Engineer: What surface does this nanobody cover on its target, a thioredoxin family protein from a Planctomycetales bacterium?
Target sequence: MRTLVLLSIAFATQLASAAEPALIGNNIAWRAEYDSAYREMQAEQRPMLVYIKSDACLYCRRMESTYNDPTVVNEVRGRFVPTVINSTTNPALARKLGARVYPTTVIISADGNIVDAIPGYLTADQFHARLRTAKTR
Starting nanobody: QVQLVESGGGLVQAGGSLRLSCAASGINIRGYAMAWYRQDPGKQRALVARIIGDVIIEYDDSVKGRFTISRDNAKNTVHLQMNSLKPEDTAVYYCNAENLFSDAEYWGQGTQVTVSS

Predicted structure:
Amino acid sequence: MRTLVLLSIAFATQLASAAEPALIGNNIAWRAEYDSAYREMQAEQRPMLVYIKSDACLYCRRMESTYNDPTVVNEVRGRFVPTVINSTTNPALARKLGARVYPTTVIISADGNIVDAIPGYLTADQFHARLRTAKTR
Amino acid sequence: QVQLVESGGGLVQAGGSLRLSCAASGINIRGYAMAWYRQDPGKQRALVARIIGDVIIEYDDSVKGRFTISRDNAKNTVHLQMNSLKPEDTAVYYCNAENLFSDAEYWGQGTQVTVSS
């Protein structure tokens, strides 16, 4: 039973424990399973932020640096249920969410609607601005 | 019970326009990828246009600039505006809904579009 949440390792925040999300850094508690993130979105009435990456994605490292910027971290932790999808291992889900380039960030409102889709890398300032405006849409 | 009901098909001369509508019941289209497919006799259905949520739109290359997909969340409907129609656009057109959070997928019964020379 256990400590499966081991990746969260270092924390009692039970969720960074999926091994793969540790590669994004440890400042945002990325949910490893899209289905679980969806159920959490429904339960907490908070929007989802979906980071879609691939294994061979050169610009994903830059975007992950943006995701570790303190201003972005604060906005994401305060407002969203964050989850990550690796299109290499789950190409059908990435396709269903409309991702054709990587990285892509998709914002889903609490009622299940995709309200923003951000293809490619953005700097921390640009990305923070998009996060702020997505709520008003 | 989920239903997708297409309307707006018919006979039109080349260069004309049609507007297809898909009325959904039993689901809220906001949580779905909505699409129009076409089917020629003896062939598999082929994607024409897809709208995912409010912001993601995809078109087959053959219809870009001529067709526009849209959705009205309040009326729970999806539309395909078909302009500059060509005889090769003749097909049965189907509405499709694919749930963004599960494996559920639904199809309408189809509406015939016929474009004469």

Analyst: It spans two helices and a neighbouring strand. All structures and binding effects here are computed predictions, not measurements, and numbering is sequential along each chain.

In CDR1, Arg30 forms a salt bridge with target Asp111. In CDR2, Asp54 pairs its backbone with target Ile114, while Val55 and Ile56 lie against that strand. CDR3 hydrogen-bonds through its backbone to target Tyr34 and Lys96, and its Phe101 nestles against target Tyr34, Tyr38, Ile108 and Gly112.

Engineer: What does R30Q+V55I+N99L+F101I do?

Analyst: It ranks far lower than the start, with no reliable pose. Gln30 lacks the charge for the salt bridge and Ile101 lacks the aromatic ring, but either explanation is an inference.

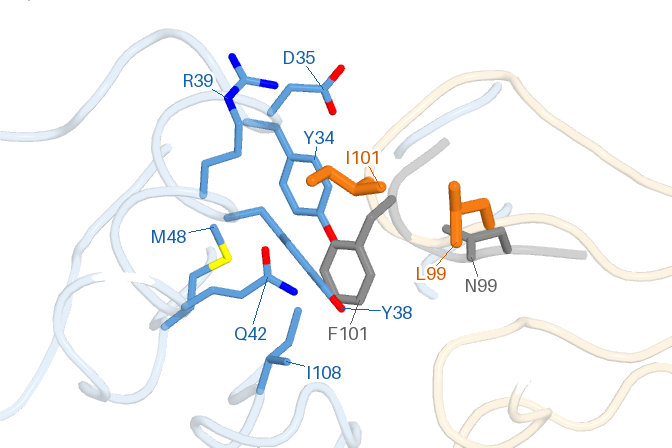
F101I and N99L near target Tyr34, Tyr38 and Ile108, with old side chains gray, new ones orange and target residues blue. Here and below, any dashes link polar atoms that lie close in one sampled model; some don't hold up in repeat predictions, and the text doesn't count them.

Engineer: And I57A+N99L+L100I+F101T?

Analyst: A large predicted loss, again without a dependable placement. Binder Ile57 only grazes the target, so suspicion falls on CDR3, where small, polar threonine replaces the phenyl ring.

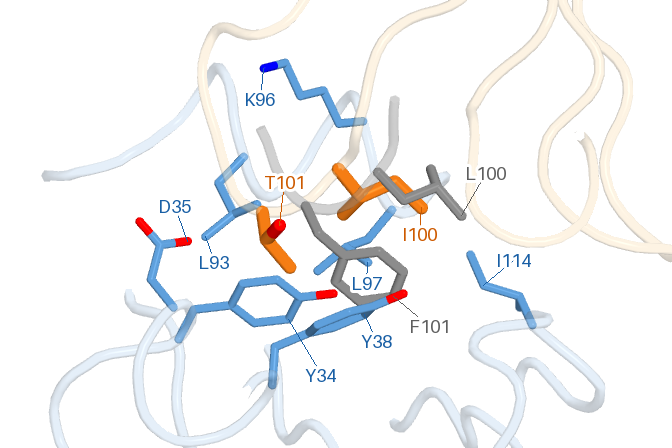
F101T and L100I beside target Tyr34, Tyr38 and Ile114.

Engineer: How about R30N+G53Y+V55A+L100F?

Analyst: This is predicted to weaken binding sharply, leaving the pose uncertain. Binder Gly53 skims target Asn113 and Ile114, where tyrosine may not fit, and alanine offers the strand less surface than Val55.

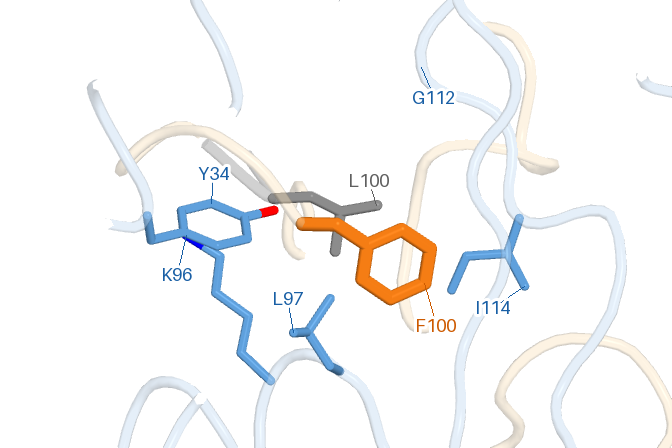
L100F among target Tyr34, Lys96 and Ile114.

Engineer: What about V55L+L100I?

Analyst: It ranks much lower and finds no convincing pose. Both original binder residues touch target Ile114. Since both substitutions stay hydrophobic, shape probably matters at one or both positions.

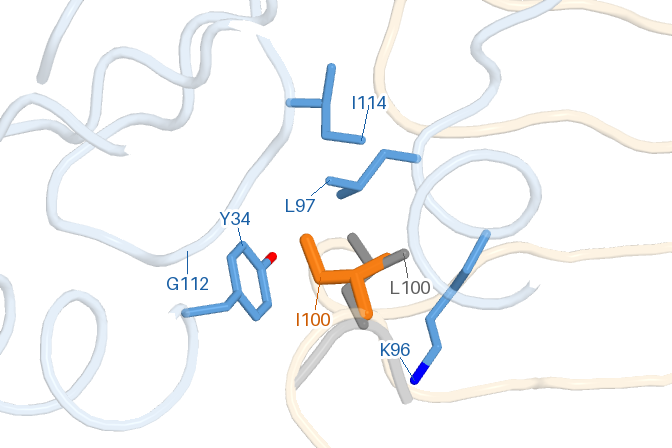
L100I near target Tyr34 and Ile114.

Engineer: What comes of R30K+S102R?

Analyst: It is predicted to boost binding and becomes the running best. Lys30 preserves the salt bridge to target Asp111. Arg102 trades serine's backbone hydrogen bond with target Lys96 for a bond to Tyr38, and binder Phe101 gains contact with target Met41. Arginine's reach may help, though neither substitution is isolated.

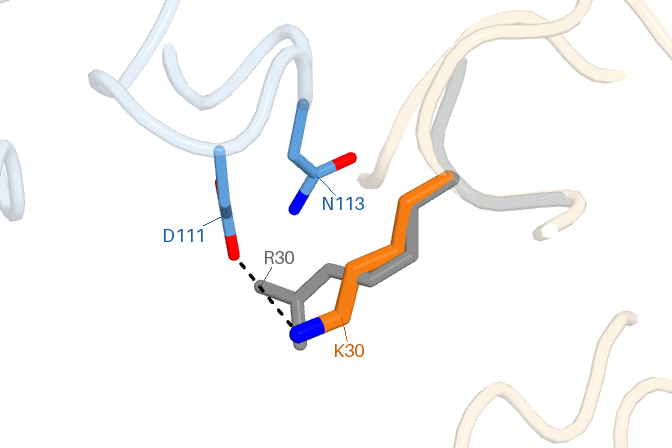
R30K facing target Asp111 and Asn113.

Engineer: On that background, I56H+N99P?

Analyst: A predicted loss. His56 hydrogen-bonds to target Arg100 but gives up isoleucine's packing on Ile114 and Ala117. Pro99 keeps the backbone bond to target Lys96, while binder Phe101 loses Met41, Ile108 and Gly112. The lost packing may outweigh the new bond.

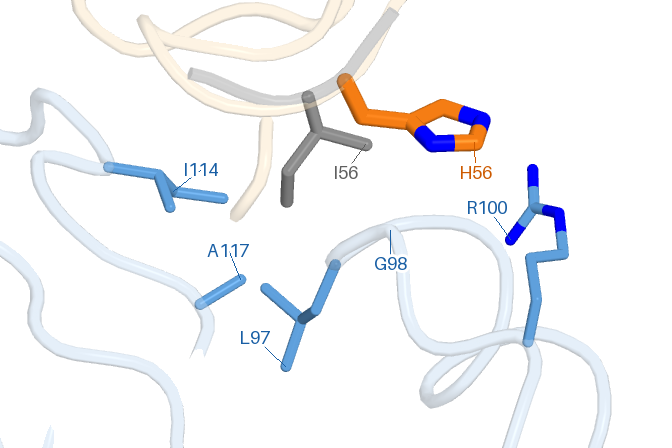
I56H beside target Gly98, Arg100 and Ile114.

Engineer: And G31T+D54Q+V55Y+N99D?

Analyst: That is predicted to diminish binding greatly. Thr31 settles against target Gly112, but Gln54 loses aspartate's hydrogen bonds to target Asn113 and Ile114, and Tyr55 loses Asp116. Disrupted strand pairing is a likely cause.

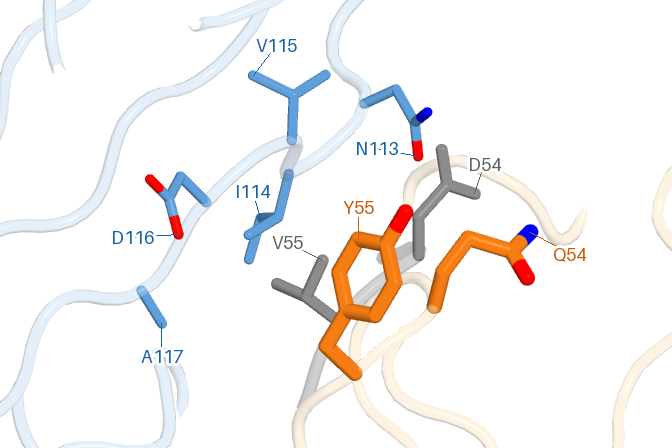
V55Y and D54Q along target Asn113 to Ala117.

Engineer: What of G53D+I56A+N99G+F101I?

Analyst: It ranks far lower, with no trustworthy pose. Shrinking binder Ile56 and Phe101 would remove hydrophobic surface from both CDR2 and CDR3, and Asp53 may crowd the target strand.

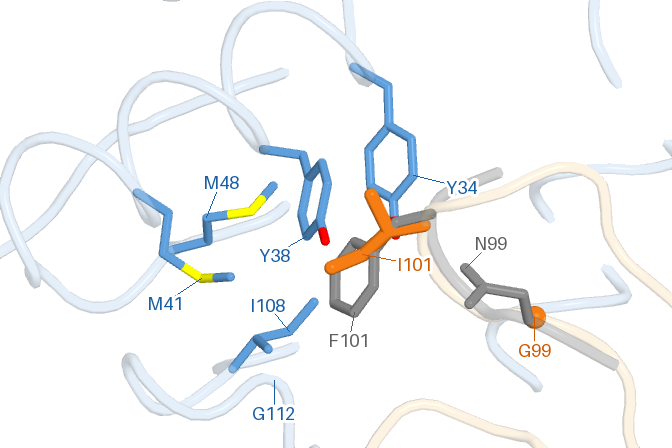
F101I and N99G laid onto the earlier design's pose, near target Tyr34, Tyr38 and Met41.

Engineer: How does A33W+G53S+L100D+R102M fare?

Analyst: The predicted loss is large and the placement unresolved. Asp100 would put charge against the target's nonpolar Ile114, and methionine cannot replace the hydrogen bonding of arginine's side chain.

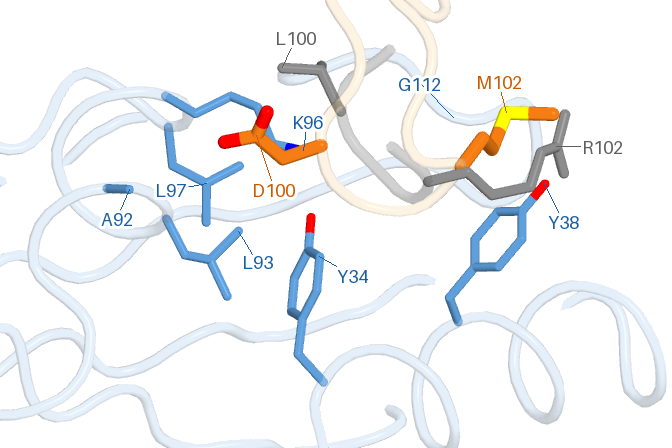
L100D and R102M laid onto the earlier design's pose, near target Tyr34, Tyr38 and Lys96.

Engineer: What about N28T+K30N+G31P+A33V in CDR1?

Analyst: This is predicted to strengthen binding, making it the running best. Asn30 hydrogen-bonds to target Asp111, so the salt bridge is dispensable here. Pro31 rests on target Gly112, which glycine only brushed, and may stiffen the loop. Val33 grazes target Lys96, and Thr28 makes no lasting contact. The group gains despite binder Ile56 losing target Ile114.

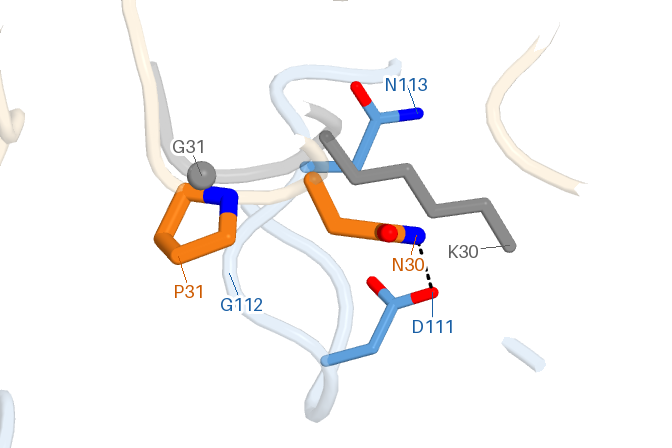
K30N and G31P against target Asp111, Gly112 and Asn113.

Engineer: From there, G53D+D54V?

Analyst: It ranks much lower, and no pose is credible. Valine's side chain cannot hydrogen-bond to target Asn113, and replacing binder Gly53 may strain the loop beside the strand.

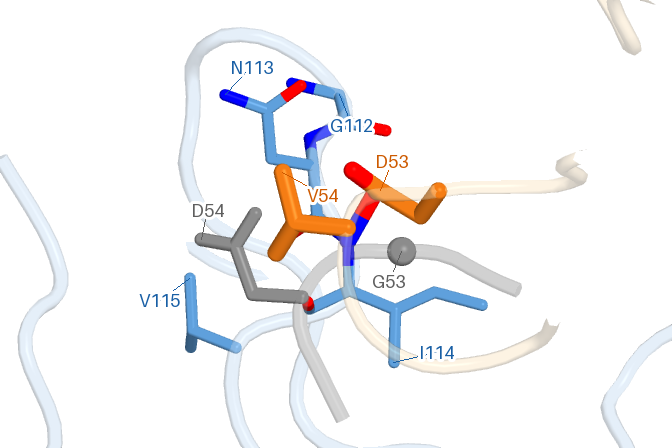
G53D and D54V next to target Asn113 and Ile114.

Engineer: And N30H+P31S+V55Y+L100W?

Analyst: A steep predicted loss, without a settled pose. Proline's packing on target Gly112 is likely lost, and large rings replace the compact Val55 and Leu100, possibly overfilling their space along the strand.

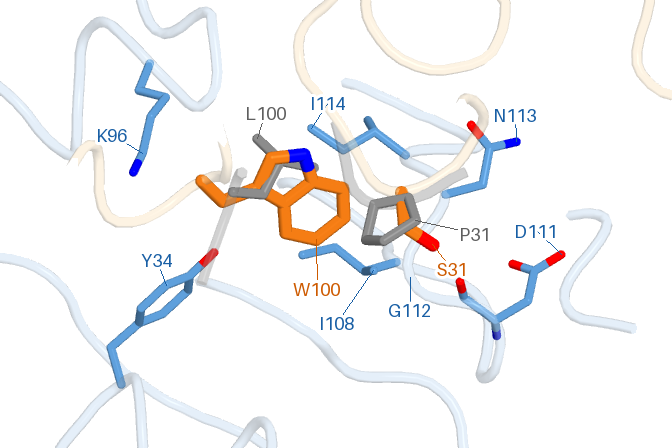
L100W and P31S laid onto the earlier design's pose, near target Tyr34, Gly112 and Ile114.

Engineer: What does D54E+I57K do?

Analyst: It is predicted to weaken binding. Glu54 retains the hydrogen bonds to target Asn113 and Ile114, and binder position 57 has no steady contact before or after. The contacts don't explain this result.

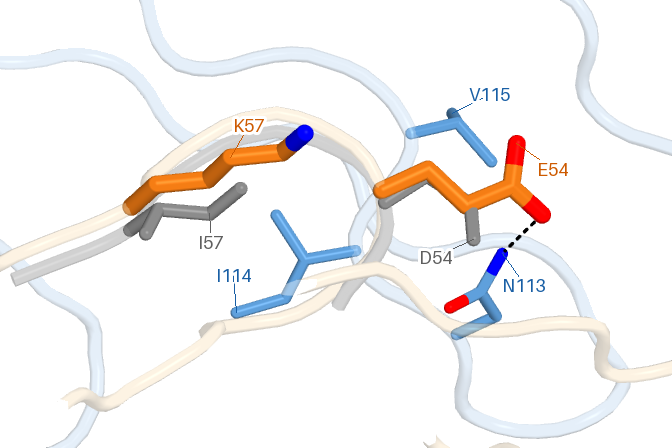
D54E and I57K near target Asn113, Ile114 and Val115.

Engineer: How about E98Y+N99D?

Analyst: It ranks far lower, with the binder's position in doubt. Both original residues engage target Lys96, Glu98 by packing and Asn99 through its backbone. Moving the negative charge and adding a ring may disturb that arrangement.

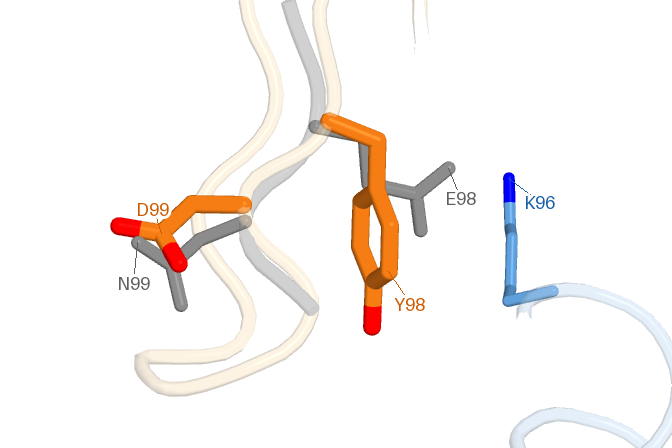
E98Y and N99D beside target Lys96.

Engineer: And G53K+D54M+N99E+L100V?

Analyst: This is predicted to diminish binding severely, and yields no reliable pose. Met54 lacks a polar group suited to target Asn113, Lys53 adds bulk nearby, and Val100 may be too short to span target Lys96 and Ile114.

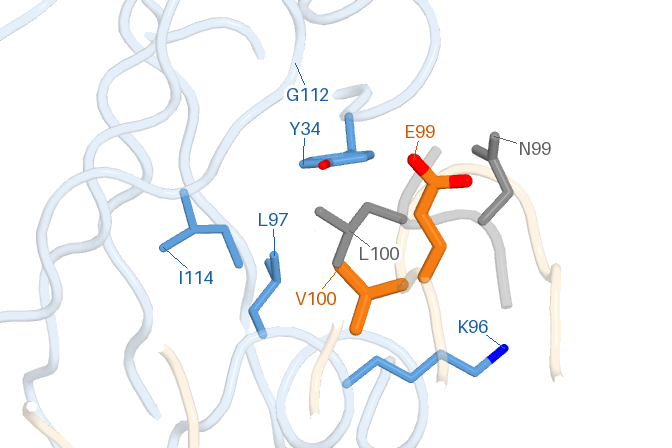
L100V and N99E near target Tyr34, Lys96 and Ile114.

Engineer: What comes of I56H+N99P+D103G+E105D?

Analyst: A predicted gain, and this becomes the running best. His56 hydrogen-bonds to target Arg100, and Pro99 holds the backbone bond to Lys96. Binder Ile52 gains target Gly98 and Val55 gains Ile114 and Ala117, although Phe101 leaves Tyr34 and Ile108.

I56H+N99P ranked lower earlier, so context matters. Gly103 and Asp105 make no steady target contact and may reshape CDR3, but CDR1 also differs now.

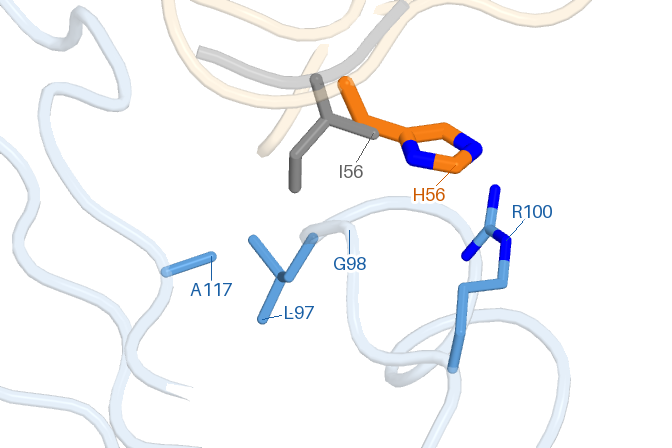
I56H beside target Gly98, Arg100 and Ala117.

Engineer: On that design, N30K+G53V+V55L+R102Y?

Analyst: It ranks far lower and has no dependable pose. Binder Arg102 now forms a salt bridge with target Asp35, which tyrosine cannot do, and Val53 and Leu55 may crowd the strand. Lys30 was tolerated earlier, making it a weaker suspect.

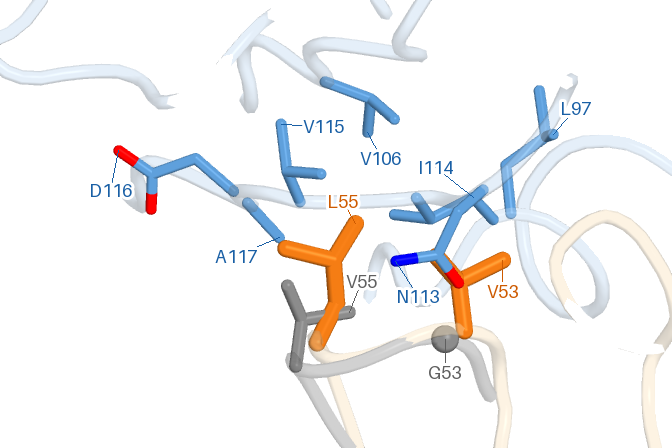
V55L and G53V laid onto the earlier design's pose, along target Asn113 to Ala117.

Engineer: What about P31T+H56Q?

Analyst: The predicted loss is large. Thr31 still touches target Gly112, but neighbouring Asn30 loses target Asp111. Gln56 lies against target Arg100 without histidine's hydrogen bond. Either disruption could contribute.

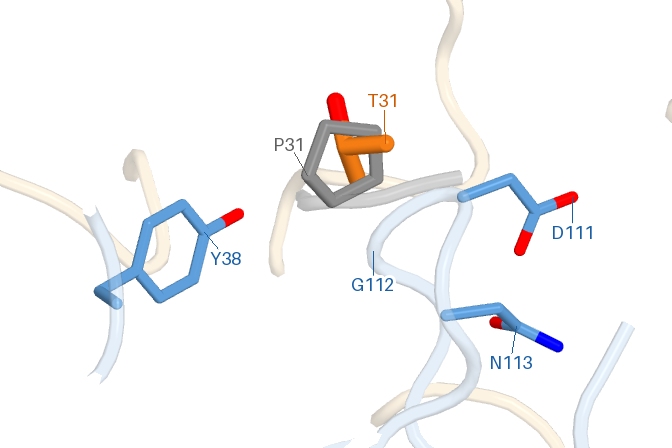
P31T near target Asp111, Gly112 and Asn113.

Engineer: Which design is best overall?

Analyst: The one combining N28T+R30N+G31P+A33V+I56H+N99P+S102R+D103G+E105D. It ranks far higher than the start and has a confidently predicted interface.
Final nanobody: QVQLVESGGGLVQAGGSLRLSCAASGITINPYVMAWYRQDPGKQRALVARIIGDVHIEYDDSVKGRFTISRDNAKNTVHLQMNSLKPEDTAVYYCNAEPLFRGADYWGQGTQVTVSS

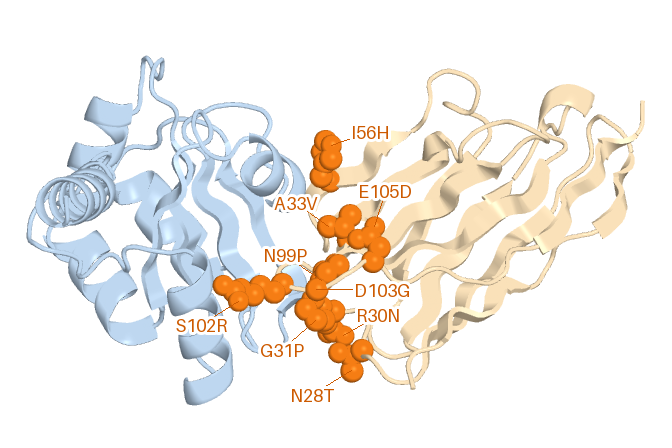
The final complex, with the target pale blue, the binder pale orange and side chains that differ from the start as orange spheres.

Engineer: So what does this target want from a binder?

Analyst: The predictions favor a close fit along its strand, with binder Gly53 leaving room, Asp54 bonding to target Asn113 and Ile114, and compact Val55 covering Ile114 to Ala117. In CDR1, they favor a hydrogen-bond donor at 30 for target Asp111 and proline at 31 against Gly112. In the final context, binder His56 bonds to target Arg100, while Glu58 forms salt bridges with Arg95 and Arg100.

In CDR3, they favor Glu98 and the Pro99 backbone at target Lys96, hydrophobic Leu100 against Tyr38 and Ile114, and aromatic Phe101 against Asp35, Tyr38 and Arg39. Binder Arg102 pairs with target Asp35, despite the like charge of Arg39 nearby.

They argue against adding a side chain at binder position 53, reshaping Val55 or Leu100, replacing Asp54, or removing the ring at 101. Every substitution came with others, so these preferences remain inferences from combinations.